Minibinder designs against a monooxygenase

A cysteine in a helical stretch of the target, a monooxygenase, sat at the heart of this site, between a loop and the edge of a β-strand. The starting binder was a 73-residue miniprotein that faced it with four strands. Every structure and effect on binding described here was a model's prediction, and none was measured.

Target: MPQDGPNVDVEIDPAHFRDVLGNYPTGVCVITASHASNGAVGIVVGSFGSVSLDPPLVAFYIGKGSGSWPQVRECGQFCVNVLGEDQLDLCGRIASRREDKFHDVAHRLTENGMPVLDDVVAYIECAIDAEIDAGDHFIVLGRVINLTTERDVGPLLFFRGGYGRFKELDE

Starting binder: MELLSVEFLYANRFRMIGSPGKESQDVLVIAVKIRFRDEDGDERVETRIYYFERKDSEDEFKLEPIYSRIEKV

Backbone model:
């Protein structure tokens, strides 16, 4: 069987990988889905982005070890909540391993039955379009059903392992 | 227990795409709102979600879901 080119096996130190990739800033989002018992399910991600205008697609990446992702997957739909610069405490609450992390989190249900967190910058309602096996993560495609900007505030940013605010460049 | 009504909420079908050498699957999710009268005579409303998978090597979704979950509103 002919070989189309050289095989290159490279080992990348995980700490170095994370360090270099940390130079690429992200926003901070919470993926939410329908209530389970007394609350919503939520997952903090920084890996959110737009993919396509037609059809309207977005994506995020989620670790296969996430205990919450299977619960969202089973709903078949989710909402993306874009966090504002004043929502670091909310981010920490959702990221915690507390069983009742949504108990005191203010939210409402949309017409599509999805939780939207109070006071987010924007939210994007999606049906799951695909889940793609990608090493130790899934790539999740969402088909956008509805989206709305809620507040005119700066975003919560994540950069080099720290949280920050957007500051517009002078000129 | 007495079933009073069933309201369709949504359905979604999507792919779980395997890496090379792993089989891909179709997923079907069906969500409904069920109104029923319990054993005490009280009317209740619950959301039920039915989840089905089908590997590409399989011909049809099975009639019974792999998972069903009741979500409270």
């Amino acid at each position: 069987m002919p070989q189309d080119g050289p095989n290159v096996d490279v080992e990348i130190d995980p700490a170095h990988f994370r360090d270099v990739l940390g130079n690429y800033p992200t926003g901070v989002c919470v993926i939410t889905a329908s209530h389970a018992s007394n609350g919503a399910v939520g997952i903090v991600v920084g890996s959110f982005g737009s993919v396509s205008l037609d059809p309207p697609l977005v994506a995020f990446y989620i670790g296969k070890g996430s205990g919450s992702w299977p619960q969202v997957r089973e709903c078949g739909q989710f909402c993306v909540n874009v966090l504002g610069e004043d929502q670091l405490d909310l981010c920490g609450r959702i990221a915690s391993r507390r069983e009742d992390k949504f108990h005191d989190v203010a939210h409402r249900l949309t017409e599509n039955g999805m939780p939207v967190l109070d006071d987010v910058v924007a939210y994007i309602e999606c049906a799951i379009d695909a889940e793609i096996d990608a090493g130790d993560h899934f790539i999740v495609l969402g088909r956008v059903i509805n989206l709305t900007t809620e507040r005119d505030v700066g975003p919560l940013l994540f950069f080099r392992g720290g949280y920050g605010r957007f500051k517009e460049l002078d000129e | 227990m007495e079933l009073l009504s069933v309201e369709f909420l949504y359905a979604n079908r999507f792919r779980m795409i395997g890496s090379p050498g792993k089989e891909s699957q179709d997923v079907l999710v069906i969500a409904v709102k069920i109104r029923f009268r319990d054993e005490d005579g009280d009317e209740r409303v619950e959301t039920r979600i039915y989840y089905f998978e089908r590997k590409d090597s399989e011909d049809e979704f099975k009639l019974e879901p792999i998972y069903s979950r009741i979500e409270k509103v």

Each design was made from the incumbent, the best design up to that point, and compared with it. Mutations always refer to the binder.

Design 1 combined Y10W and I17E. Y10 hydrogen-bonded to the backbone of target C75 and packed against C75 and Q77. I17 paired its backbone with target E131 and D133 and rested on I132. Predicted affinity fell sharply, and the model could not place the binder with confidence. Tryptophan may have been too bulky, or glutamate unwelcome beside an acidic strand.

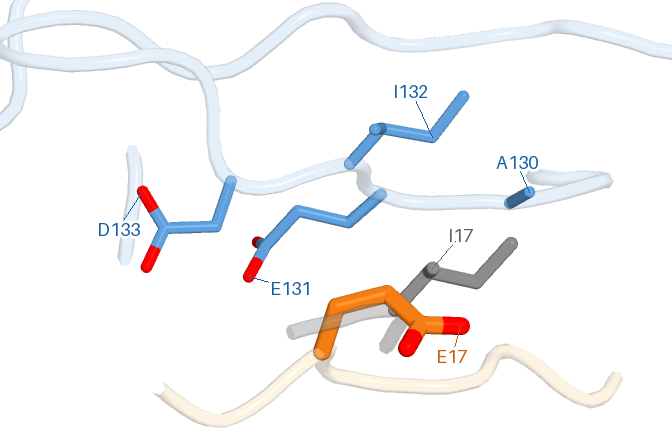
I17E laid onto the incumbent's pose near target E131, I132 and D133, with the old side chain gray, the new one orange and target residues blue. Dashes in these pictures mark polar contacts in a single prediction; some don't hold up in repeat predictions, and the text doesn't count them.

Design 2 made Y10F and R15S, removing the hydroxyl from the tyrosine at target C75 and shortening a residue whose backbone paired with target E131. It came out far behind in the prediction, with no reliable pose. Phenylalanine could not supply a side-chain hydrogen bond, and serine may have supported the strand less well than arginine.

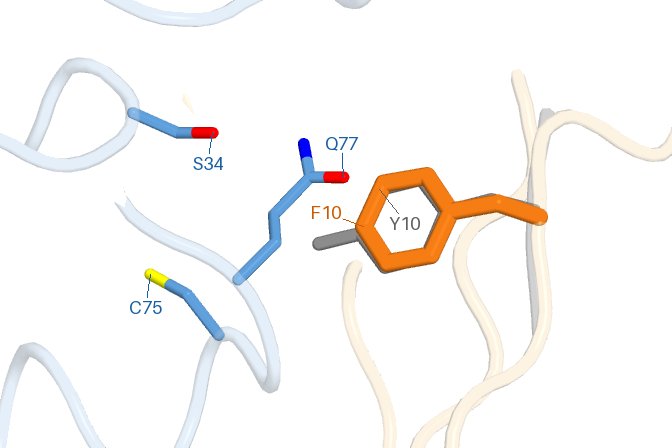
Y10F overlaid on the incumbent's pose beside target S34, C75 and Q77.

In design 3, Y10L and R15M changed the same positions, while F14M replaced a ring lying against target R73, I128 and D129. This was a much poorer predicted binder, and its placement was uncertain. Losing both aromatic rings plausibly removed too much flat packing surface.

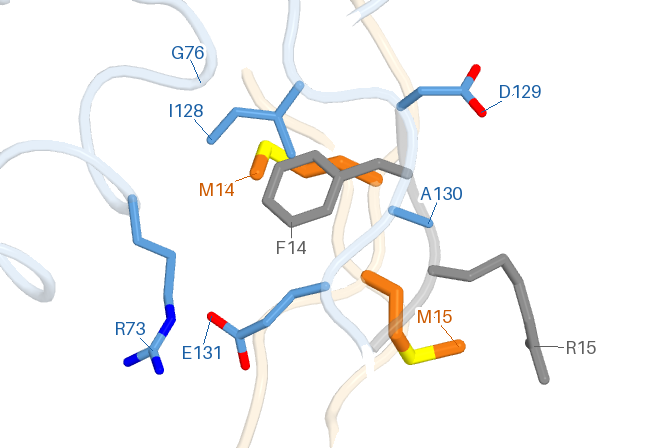
F14M and R15M laid onto the incumbent's pose near target R73, I128, D129 and E131.

Design 4 carried Y10R, again at target C75 and Q77, and K72E, at a lysine that grazed target S37. The pair was expected to hurt. R10 kept the hydrogen bond to C75 and the packing on Q77 but no longer packed on C75, while E72 made no lasting contact. Arginine seemed only a partial substitute for tyrosine, though the charge reversal may also have mattered.

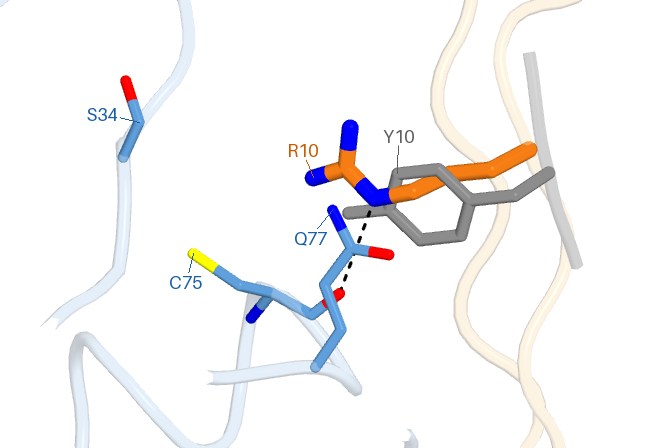
Y10R beside target S34, C75 and Q77.

Design 5 joined V29A, at a second-strand valine covering target C75 and G76, to V73I, at the binder's last residue, which had no steady contact. These were predicted to be very harmful, and no dependable pose emerged. The smaller alanine may have left a gap over the cysteine.

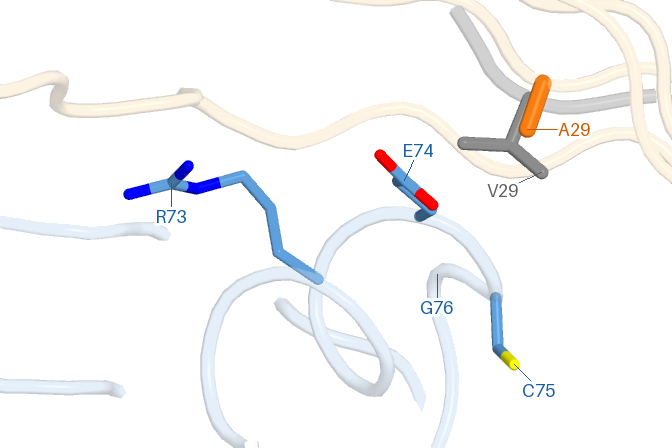
V29A overlaid on the incumbent's pose near target C75 and G76.

Design 6 introduced F14K, R15H and S19N. F14 lay on target R73, I128 and D129, R15 paired with E131, and S19 touched D133. Predicted affinity dropped steeply, and the model settled on no clear arrangement. One possible cause was a positive lysine replacing the ring next to target R73.

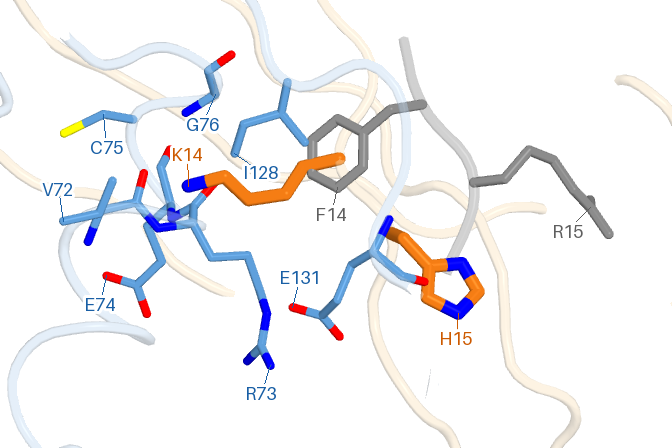
F14K and R15H laid onto the incumbent's pose near target R73, I128 and E131.

Design 7 made M16Y, R69D and E71D. M16 packed on target R73 and E131, R69 formed a salt bridge with E74, and E71 contacted H35 and A36. The design came out behind in the prediction. Y16 packed on target E131 and hydrogen-bonded to D133, and binder Y51 and E53 gained polar contacts with R73. However, D69 lost the salt bridge and D71 lost touch with the target, which perhaps outweighed those gains.

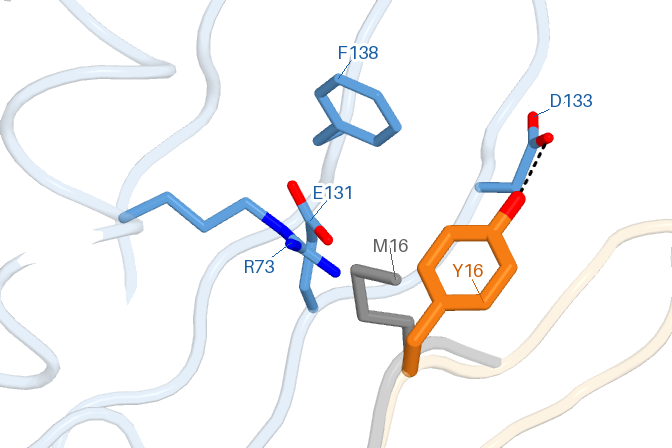
M16Y among target R73, E131, D133 and F138.

Design 8 brought together G18D, V29I and I49K. G18 just reached target D133, V29 covered C75 and G76, and I49 also packed on C75. The set was expected to hurt badly, and it gave no trustworthy pose. An aspartate beside D133, extra bulk at position 29 or a charge against the cysteine could each have been responsible.

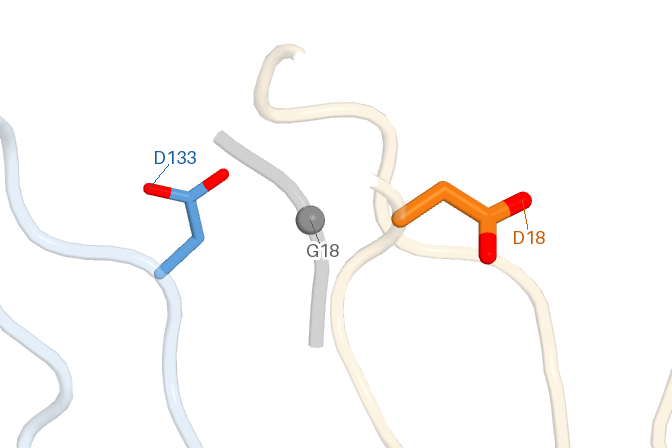
G18D overlaid on the incumbent's pose next to target D133.

Design 9 paired Y10T, at the contact with target C75 and Q77, with K72L, near target S37. It was a far poorer predicted binder and could not be positioned reliably. Threonine had a hydroxyl but was probably too short to reach where tyrosine's did.

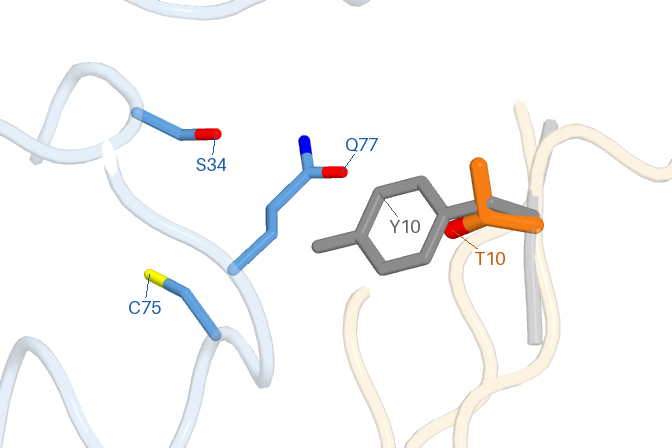
Y10T laid onto the incumbent's pose beside target S34, C75 and Q77.

Design 10 contained M16K, G18R and S19A. M16 rested on target R73 and E131, G18 brushed D133, and S19 packed against it. Predicted affinity rose, and this became the incumbent. R18 formed salt bridges with target E131 and D133, K16 packed on E131, and the backbone of A19 hydrogen-bonded to D133, although binder K22 lost its salt bridge there. Positive charge facing the acidic strand probably outweighed the cost of placing K16 and R18 near target R73.

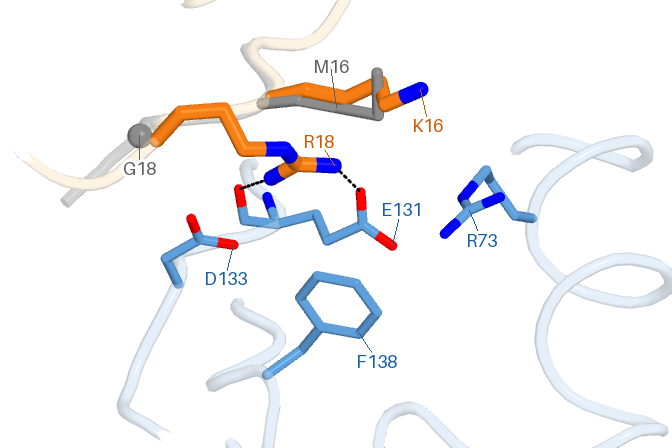
G18R and M16K near target R73, E131 and D133.

Design 11 made R15K, I17N and T47Y. R15 and I17 paired with the target strand, I17 also packed on I132, and T47 lightly touched target A36. These mutations were predicted to be strongly harmful. K15 kept its pairing, and Y47 found no steady partner. N17 lost target I132 and D133, and R18 took over those contacts while giving up its salt bridge to E131. This suggested that the strand pairing had slipped without the hydrophobic isoleucine.

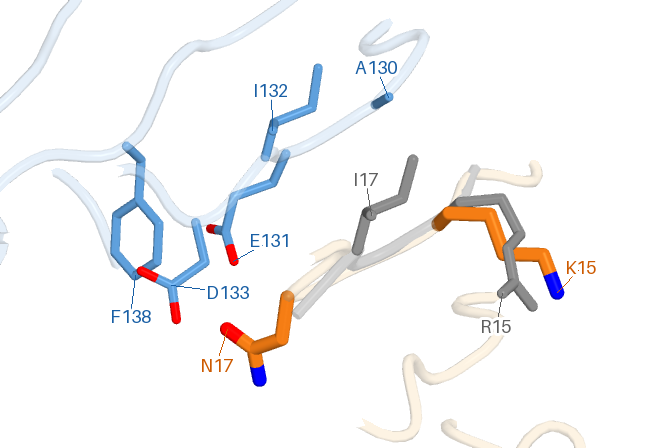
I17N and R15K along target E131, I132 and D133.

Design 12 restored serine with A19S and added I49M and Y51N. A19 bonded to target D133 through its backbone, I49 packed on A36 and C75, and Y51 on R73 and E74. It came out ahead in the prediction and replaced the incumbent. S19 added a side-chain hydrogen bond to target D133, M49 extended its packing to H35, and N51 hydrogen-bonded to the backbone of E74. Binder R15 also gained backbone pairing with target D129. Flexible methionine and compact asparagine may have let the sheet fit more closely.

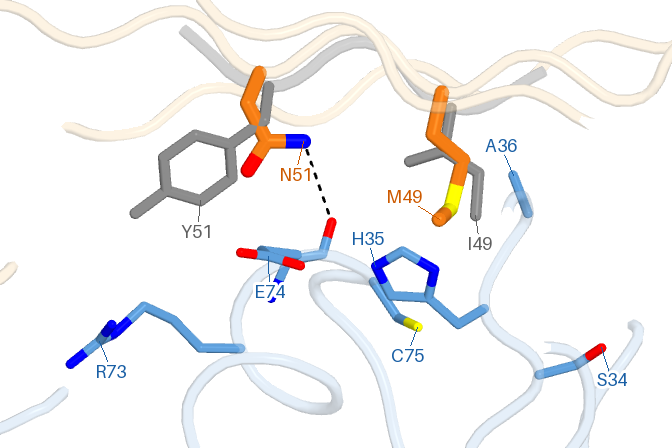
I49M and Y51N near target H35, A36, E74 and C75.

Design 13 combined Y10F, S19I and M49L, changing the hydrogen-bond donors to target C75 and D133 and the methionine spanning H35, A36 and C75. Predicted affinity fell a long way. F10 kept only its packing on target Q77, I19 hardly reached D133, and L49 touched only A36. Lost hydrogen bonds and lost cover over the cysteine probably added up.

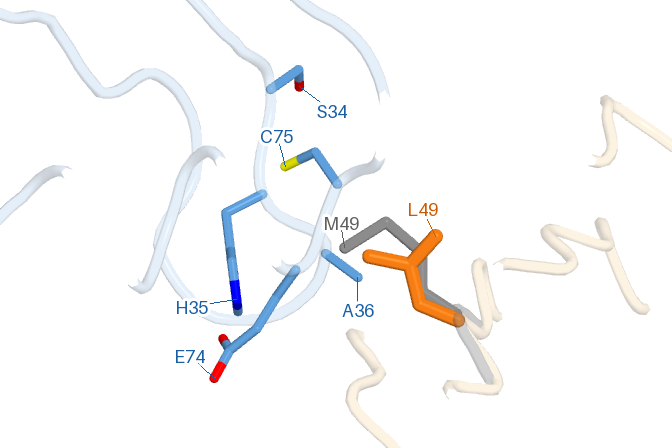
M49L near target H35, A36 and C75.

Design 14 made R13P and P65A. R13 skimmed target I128, and P65 had no stable contact. The mutations were expected to help, and the design became the incumbent. Neither position gained a contact, while binder N12 exchanged hydrogen bonds to target I128 and R143 for one to Q77. The contacts did not explain the gain, which may have come from the binder's backbone shape.

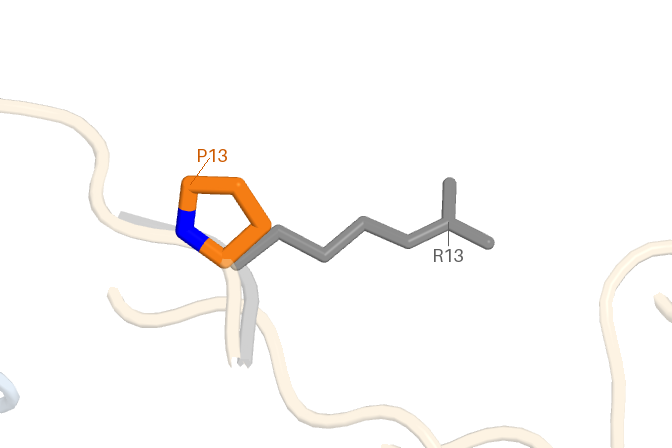
R13P, with no target residue close enough to be drawn.

Design 15 carried V29R and T47W. V29 now packed on target E74, C75 and G76, and T47 on A36. The result was a much poorer predicted binder with no convincing pose. Both side chains may have been too large for these close contacts.

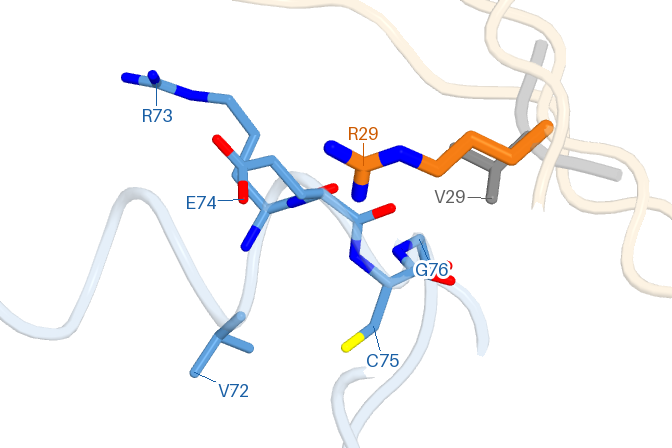
V29R overlaid on the incumbent's pose near target E74, C75 and G76.

Design 14 was the best overall, far ahead of the start in the prediction and with a confidently modelled interface. It differed from the start by R13P, M16K, G18R, I49M, Y51N and P65A.

Final binder: MELLSVEFLYANPFRKIRSPGKESQDVLVIAVKIRFRDEDGDERVETRMYNFERKDSEDEFKLEAIYSRIEKV

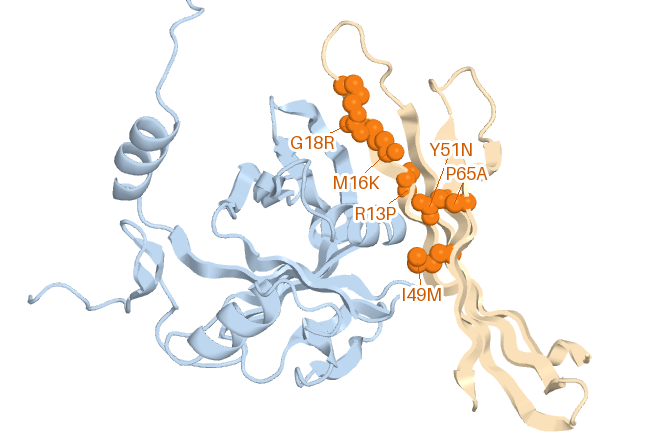
The final complex, with the target pale blue, the binder pale orange and side chains that differ from the start as orange spheres.

Because mutations came in groups, preferences at single positions remained inferences. The predictions favored a binder strand that paired with target D129, E131 and D133 through R15 and I17, with aromatic F14 against R73 and I128 and hydrophobic I17 on I132. Along that acidic edge they favored positive side chains at binder positions 16 and 18 and a small hydrogen-bonding serine at 19. Around target C75 they favored tyrosine at 10, valine at 29, methionine at 49 and asparagine at 51, with N12 bonding to target G76 and Q77. They disfavored designs that replaced binder Y10, F14 or I17, resized V29, put acids at 17 or 18, or placed charges at 29 or 49 or large rings at 47.